# Side-chain substitutions in a minibinder against a Planctomycetota sigma factor

Target, an RNA polymerase sigma factor from a Planctomycetota bacterium (possibly a single domain): MSDNDHRLMERIRDGGDDVQAAMVELVERFQNELVGFFYHLCWDQLVAEELVQDVFVNVFRSRARYQPTAKVRTFLYRIAHNLWIDHIRRRKHHLSLDAEMGERSLRLMDVLRAPGDGDPENANRDATVRTRIQDAVDALPEGQREVFVLANNHGMKYQEIGEVLGIPEGTVKSRMHNAVRCLRDDLQDLLES

Starting minibinder, 63 residues: MKTFLERFFEALETKGPEEAKRVLESIFRDNGFEPSEDELRILMEIGKVFFADLPEILFRRRR

Co-folded model of the target and the binder:
């Protein structure tokens, strides 16, 4: 499995006429999980898809520097993490300009939130549970939130998460434990049906 | 290859909540974390919500 991914990146790095075909294969292998990563951080499909395109543009532009020191998945998620941090930074600057121009008009959470979908009776109950869960995840400190999404939604091992985020594995473990405890405490009334 | 959330939801739909629970527990066991019963039940509810958005937005339309 990882040998095939490394060969794919070598084709991208070295490959002359083969680079486009290799990039298509890389996109087909990883795009869905990367869209999911960004979507669960921002709840906006268009933003998530745009960020995934930016991941693959970054891979192409940096291909000569690729080194097989880690799994290709880890390399891709490291790029994705950096682009997410840049995205958040840009959004903070936008919100600061709005505050300077007048009254409080936006929260970071409101900017990140996607609209709900449309069946009225099921949508009201489902939308309430969905909103509660989205709010609870969004309320986690950023380091805990990214760890939670990578571990819970993508099944990533803590060692790999540490490599993606540039933090020690013990920090990943403690952030995940704290995240799960906070979510339990915030959402425990959902267990009462 | 299927993502973790795809495997979780497929288990929930085809085998029922106990198999979906085992799929979810496998992540935590591999990392040495044992959630409490209440924590696991909350994680199950979160997984359902996270997956419900994905099929409509990402996976089915992009194929």
């Amino acid at each position: 499995m990882s040998d095939n991914d490394h060969r794919l990146m070598e084709r991208i790095r070295d490959g002359g006429d083969d680079v486009q075909a290799a990039m298509v294969e890389l996109v087909e292998r990883f795009q869905n999980e990367l869209v999911g990563f960004f979507y669960h951080l921002c709840w906006d499909q268009l933003v998530a898809e745009e960020l995934v395109q930016d991941v693959f543009v970054n891979v192409f532009r940096s291909r000569a520097r690729y080194q097989p020191t880690a799994k290709v998945r880890t390399f891709l998620y490291r790029i994705a993490h950096n682009l997410w941090i840049d995205h958040i930074r840009r959004r903070k600057h936008h919100l600061s300009l709005d505050a300077e121009m007048g009254e409080r008009s936006l929260r970071l959470m409101d900017v990140l939130r996607a609209p709900g979908d449309g069946d009225p009776e099921n949508a009201n109950r489902d939308a309430t549970v969905r909103t509660r869960i989205q709010d609870a995840v969004d309320a986690l400190p950023e380091g805990q939130r990214e760890v939670f999404v990578l571990a819970n939604n993508h099944g990533m091992k803590y060692q790999e998460i540490g490599e993606v985020l540039g933090i020690p594995e013990g920090t990943v473990k403690s952030r995940m434990h704290n995240a799960v405890r906070c979510l339990r405490d915030d959402l425990q009334d959902l267990l009462e049906s | 290859m299927k993502t973790f959330l795809e495997r979780f939801f497929e288990a929930l739909e085809t085998k029922g909540p106990e198999e979906a629970k085992r799929v979810l527990e496998s992540i935590f066991r591999d990392n040495g974390f044992e959630p409490s019963e209440d924590e696991l039940r909350i994680l199950m509810e979160i997984g359902k919500v996270f997956f419900a958005d994905l099929p409509e937005i990402l996976f089915r339309r992009r194929r």

The site was largely helical. The binder's third helix ran from target Leu191 and Arg184, across a hydrophobic patch including Ile133, Phe148 and Leu187, to Tyr39 and His40. Its first two helices met the target stretch from Asn152 to Tyr158.

All structures and binding effects described here were computed, not measured. Each round altered the best design so far, called the reference.

## 1. N31P + L43I

N31P + L43I was predicted to impair binding. Binder Asn31, in helix 2, had hydrogen-bonded to the backbone of target Tyr158, and Leu43, in helix 3, had packed against target Phe148 and Val180. Neither replacement held a steady contact, and the pose changed. Proline lacks the amide side chain and can disrupt helices, but its effect was not isolated.

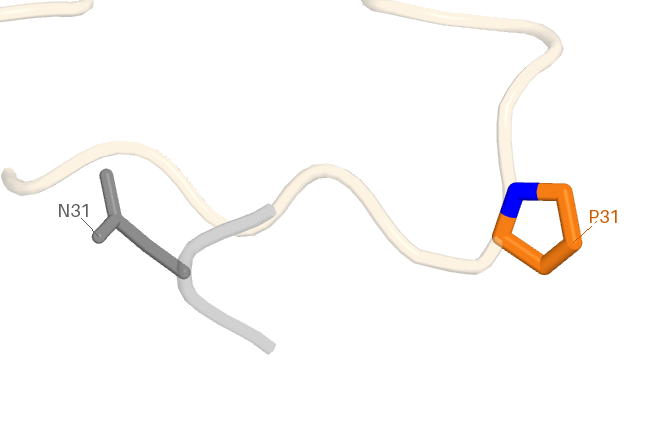
N31P, with the old binder overlaid on the new pose and no target residue near enough to draw; close-ups show old side chains gray, new ones orange and target residues blue. Each close-up shows one of several predicted models, with close polar atoms joined by dashes; the description keeps to bonds found in a majority of the models.

## 2. F4Q + F28Y + G47N

F4Q + F28Y + G47N was predicted to improve binding and became the reference. Binder Phe28 had rested on target Met176, while Gly47 had no steady partner. Both Tyr28 and Asn47 hydrogen-bonded to target Asn152, whose amide can donate and accept such bonds. In helix 1, Gln4 packed on target Gly155, whereas Phe4 had spanned Asn152 to Gly155. The new bonds plausibly helped, though no substitution was tested alone.

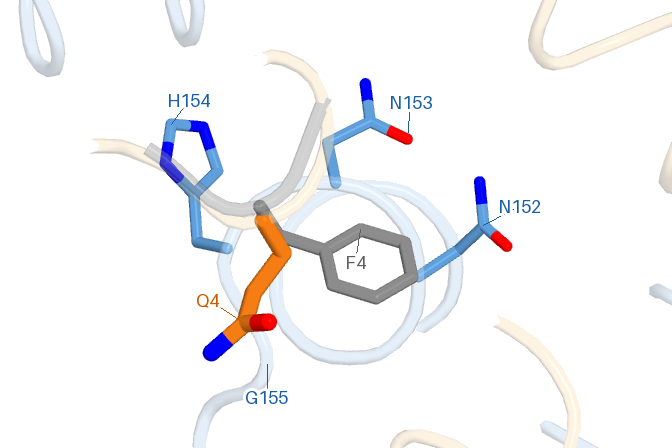
F4Q beside target Asn152, Asn153, His154 and Gly155.

## 3. E45G + E56D + I57T

E45G + E56D + I57T, all in helix 3, was predicted to impair binding severely. Binder Ile57 had packed against target Tyr39 and Gln45; the smaller, polar Thr57 only grazed target Asn32 as the pose shifted. Positions 45 and 56 had little or no contact, although glycine may have destabilized the helix.

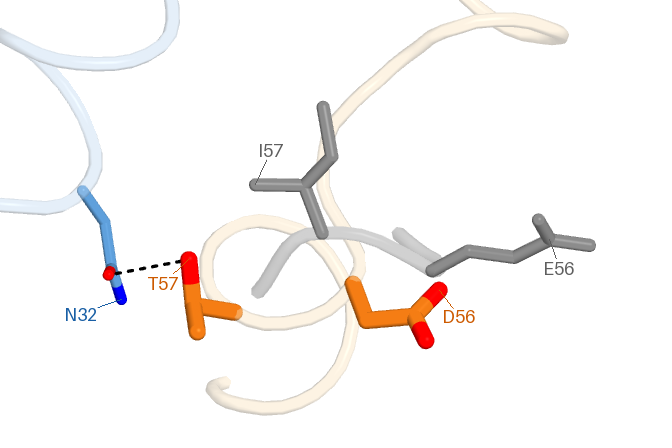
I57T and E56D near target Asn32, with the old binder overlaid on the new pose.

## 4. T3I + I27M

Binding was predicted to improve with T3I + I27M, which was carried forward. Binder Thr3, in the N-terminal loop, had only brushed target Asn153, whereas Ile3 packed against target Glu33 and His154. In helix 2, Met27 reached target Asn152 and Gly155, where Ile27 no longer held a steady contact. Greater nonpolar reach may have helped at either position.

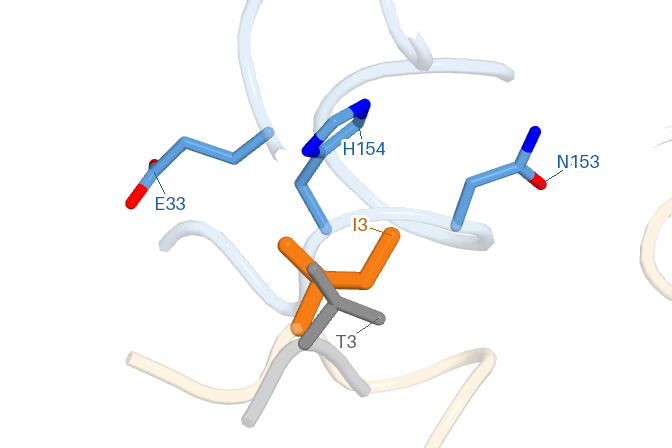
T3I with target Glu33, Asn153 and His154.

## 5. S36T

S36T left predicted binding essentially unchanged and was not kept. This binder loop position went from marginal contact with target Arg184 to no steady contact, so little was at stake.

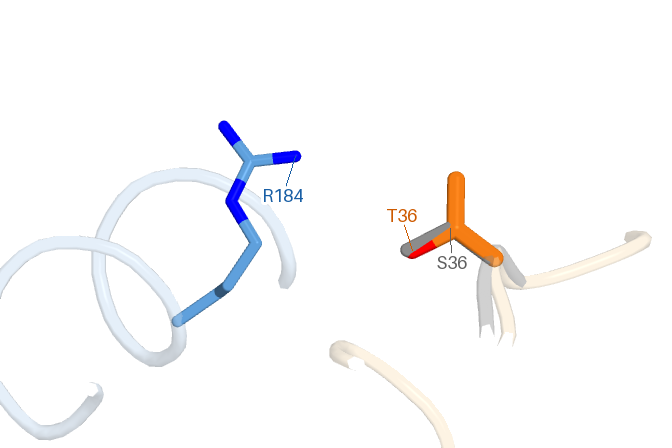
S36T near target Arg184.

## 6. I42H

I42H alone was predicted to impair binding sharply. Like the isoleucine, binder His42 lay against target Arg184, Leu187 and Leu191, but binder Asp38 and Arg41 lost their hold on Leu191. A polar ring probably suited this leucine-lined surface less well than a branched aliphatic side chain.

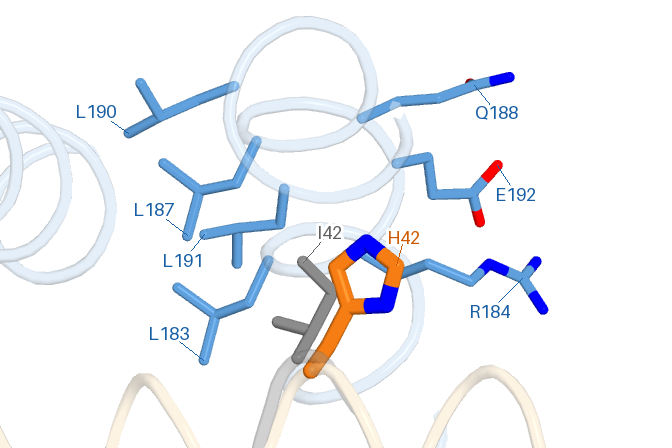
I42H among target Leu183, Arg184, Leu187 and Leu191.

## 7. Q4L + D53A

Q4L + D53A had little predicted effect on binding and was set aside. Binder Leu4 preserved the backbone hydrogen bond to target Asn153 but no longer packed on His154. In helix 3, Ala53 still touched target Tyr39 but lost the aspartate's salt bridge to Arg130 and hydrogen bond to Gln134. These polar contacts appeared dispensable, unless Leu4 compensated.

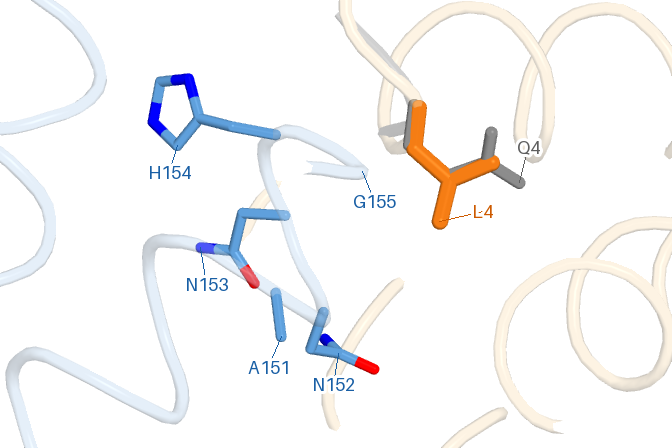
Q4L beside target Ala151 through Gly155.

## 8. D38A + R41D

D38A + R41D was predicted to impair binding. Early in helix 3, binder Asp38 and Arg41 had both packed against target Leu191, with Arg41 also hydrogen-bonding to its backbone. Ala38 scarcely reached it, and Asp41 kept the packing without the bond. Shortening both side chains may have loosened this end of the interface.

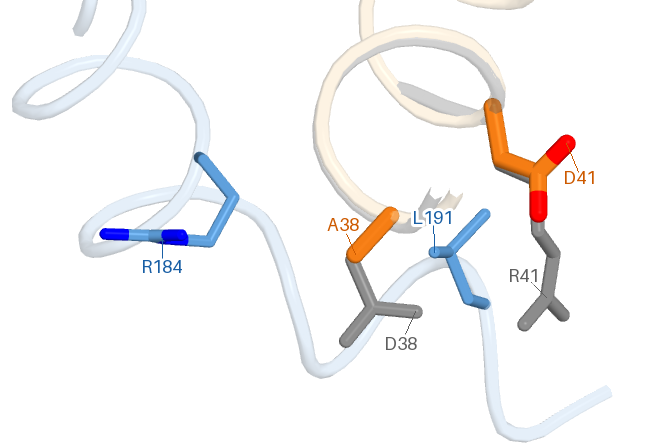
D38A and R41D near target Arg184 and Leu191.

## 9. I42T

With I42T, predicted binding stayed about the same, and the reference stood. Binder Thr42 retained the packing on target Arg184, Leu187 and Leu191 and added Leu183. Asp38 and Arg41 of the binder lost Leu191 just as with histidine, so those losses could not explain round 6. Threonine's compact, isoleucine-like branching may have been the difference.

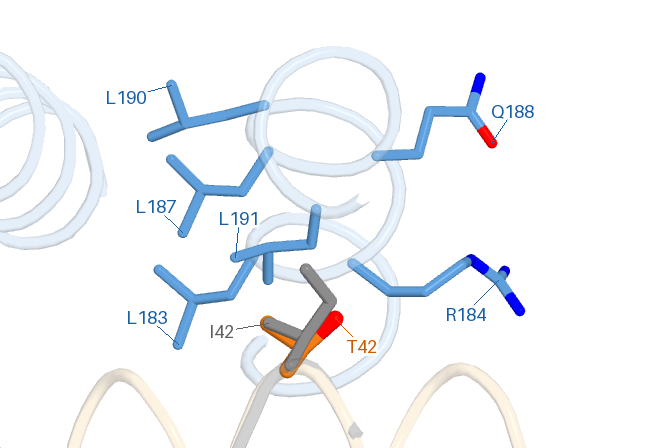
I42T among target Leu183, Arg184, Leu187 and Leu191.

## 10. M1V + D38N + L58E

M1V + D38N + L58E made no appreciable difference to predicted binding and was dropped. Binder Asn38 still packed on target Leu191, and Glu58 on target Asn32, suggesting that neither contact demanded a particular charge. Position 1 lost only marginal contacts.

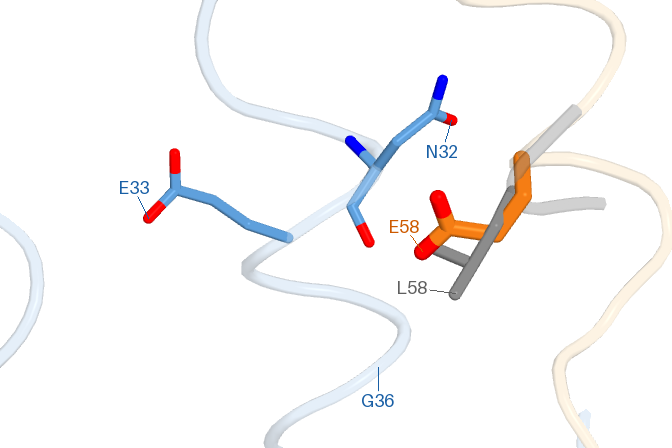
L58E beside target Asn32, Glu33 and Gly36.

## 11. I42W + F50I

A large impairment of binding was predicted for I42W + F50I. Binder Phe50, midway along helix 3, had nestled among target His40, Trp43, Val137, Phe148 and Asn153; Ile50 made no steady contact. Trp42 reached target Val180 and Leu183 but lost Leu187. An emptied aromatic pocket and excess bulk at position 42 could each have contributed.

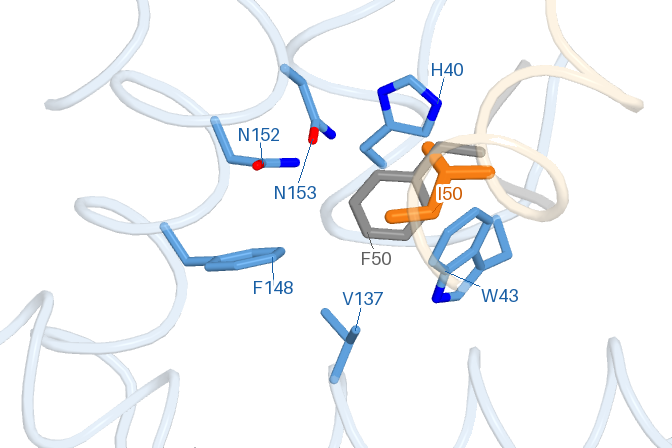
F50I with target His40, Trp43, Val137, Phe148 and Asn153.

## 12. F33M

F33M was predicted to improve binding and gave the new reference. In the loop after helix 2, binder Met33 touched the same target residues as the phenylalanine: Met176, His177 and Val180. Nearby, binder Tyr28 gained packing on target Met176, and binder Asp30 formed a salt bridge with target Lys157. The flexible side chain may have let its neighbours settle closer.

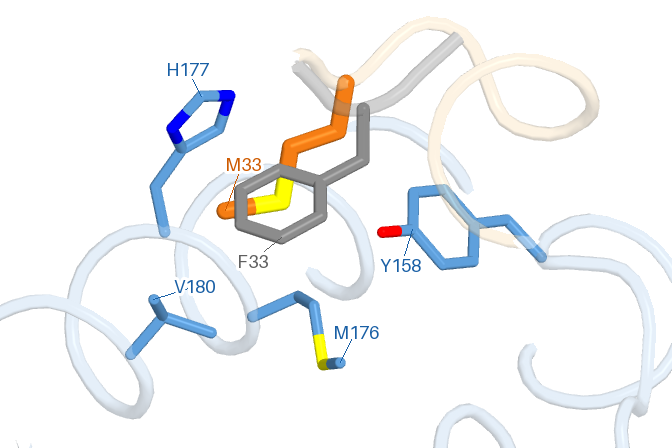
F33M with target Tyr158, Met176, His177 and Val180.

## 13. P35L + S36T + L54Y

P35L + S36T + L54Y was neutral for predicted binding and was not retained. Binder loop positions 35 and 36 stayed at the fringe of the interface. In helix 3, Tyr54 exchanged the leucine's packing on target His40 for contact with Gly36 and a hydrogen bond to the Asn32 backbone, apparently an even trade.

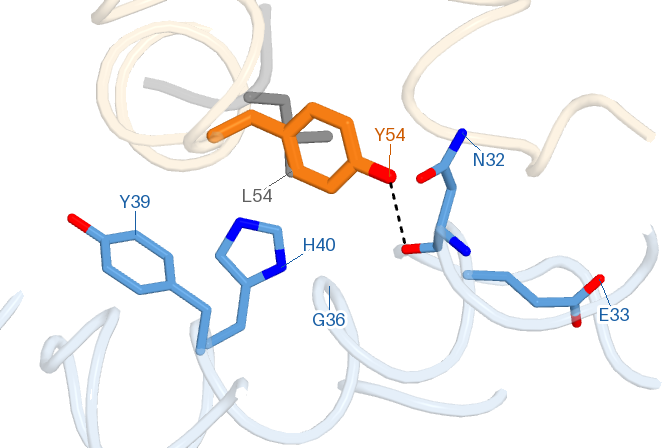
L54Y near target Asn32, Gly36, Tyr39 and His40.

## 14. M1E + I3S + Q4F

M1E + I3S + Q4F was predicted to impair binding. Binder Ser3 lost the isoleucine's packing on target Glu33 and His154. Phe4 only skimmed target Asn152 to Gly155, without the backbone bond to Asn153, and Glu1 had no steady partner. The N-terminal segment seemed to have lost its grip, though no single cause was isolated.

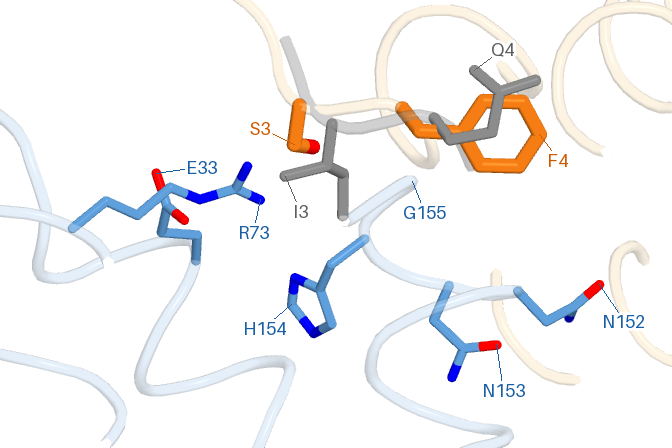
Q4F and I3S near target Glu33 and Asn152 through Gly155.

## 15. Q4N + D38R + V49P

Q4N + D38R + V49P was predicted to impair binding greatly. The complex could not be modelled reliably, so new contacts could not be assigned. Binder Val49 had packed against target Arg130 and Ile133, and a proline there may have kinked helix 3. Contributions from the other substitutions could not be excluded.

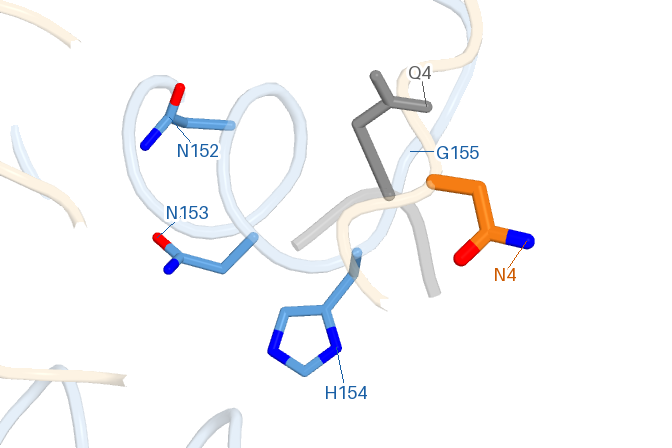
Q4N with target Asn152 through Gly155.

## 16. R41E + L54Y + L58I

R41E + L54Y + L58I hardly altered predicted binding, leaving the reference in place. Binder Glu41 lost the hydrogen bond to target Leu191 and most of the packing. Tyr54 kept target His40 and added Gly36, while Ile58 met target Asn32 as the leucine had.

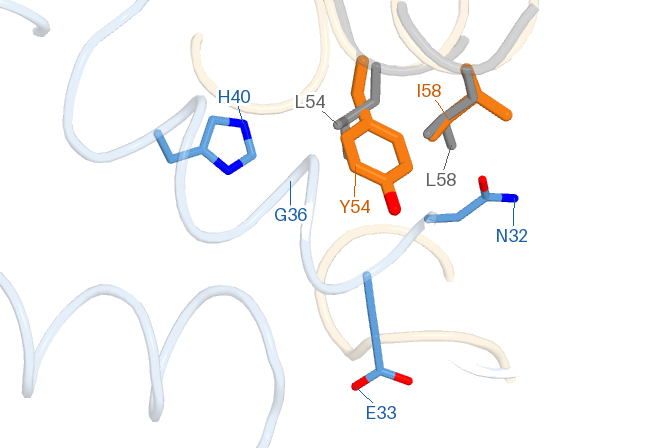
L54Y and L58I near target Asn32, Gly36 and His40.

## 17. L40F + L54Y + L58I

No clear change in binding was predicted for L40F + L54Y + L58I, which was also dropped. Binder position 40 had no steady target contact with either side chain. Tyr54 and Ile58 repeated their round 16 contacts, suggesting that the extra aromatic surface at position 54 offered little.

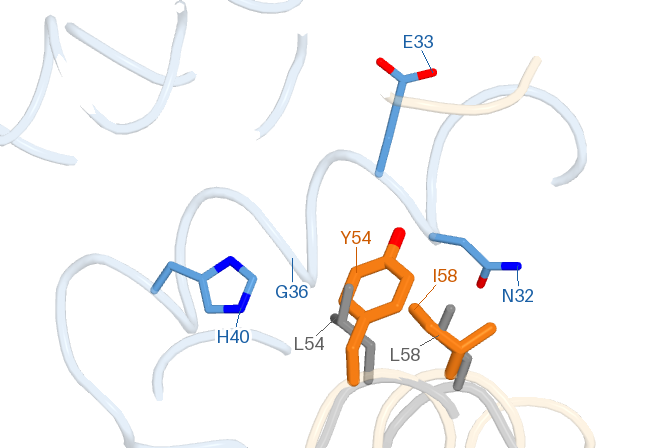
L54Y and L58I beside target Asn32, Glu33, Gly36 and His40.

## 18. R41E

R41E alone left predicted binding about level and was not adopted. Binder Glu41 packed on target Leu191 without the arginine's hydrogen bond to its backbone. Neither that bond nor the positive charge seemed necessary, so losing them was unlikely to explain round 8 fully.

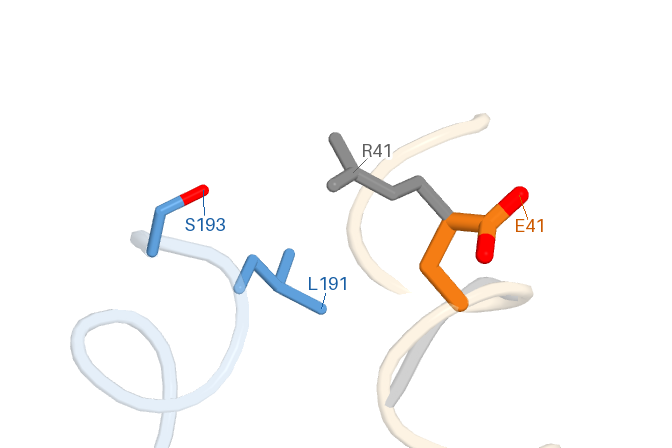
R41E beside target Leu191 and Ser193.

## Final design and interface preferences

The best design was the round 12 reference, carrying T3I + F4Q + I27M + F28Y + F33M + G47N. Its interface was modelled with confidence, and it was predicted to bind far better than the starting design.

Final sequence: MKIQLERFFEALETKGPEEAKRVLESMYRDNGMEPSEDELRILMEINKVFFADLPEILFRRRR

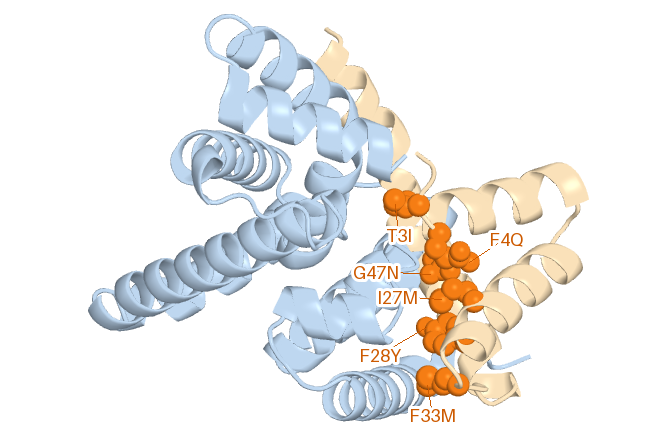
The final complex, with the target pale blue, the binder pale orange and side chains differing from the start as orange spheres.

The predictions favored an intact third helix presenting nonpolar side chains at binder positions 43, 46, 49 and 57, with an aromatic ring at 50 between target His40, Trp43 and Phe148. Position 42 suited a compact branched residue, isoleucine or threonine. Methionine at 33 outperformed phenylalanine against target Met176, His177 and Val180.

Along the target's polar stretch, the favored designs offered hydrogen-bonding partners for Asn152 at binder positions 28 and 47, and for the Tyr158 backbone at 31. Ile3, Gln4 and Met27 packed alongside. These preferences came from grouped substitutions and were less certain individually.

Binder positions 36, 40, 41, 53, 54 and 58 tolerated at least some change. The predictions disfavored histidine at 42 and, within combinations, tryptophan at 42, proline or glycine introduced into helices, smaller side chains at 3, 50 or 57, and shortening 38 and 41 together.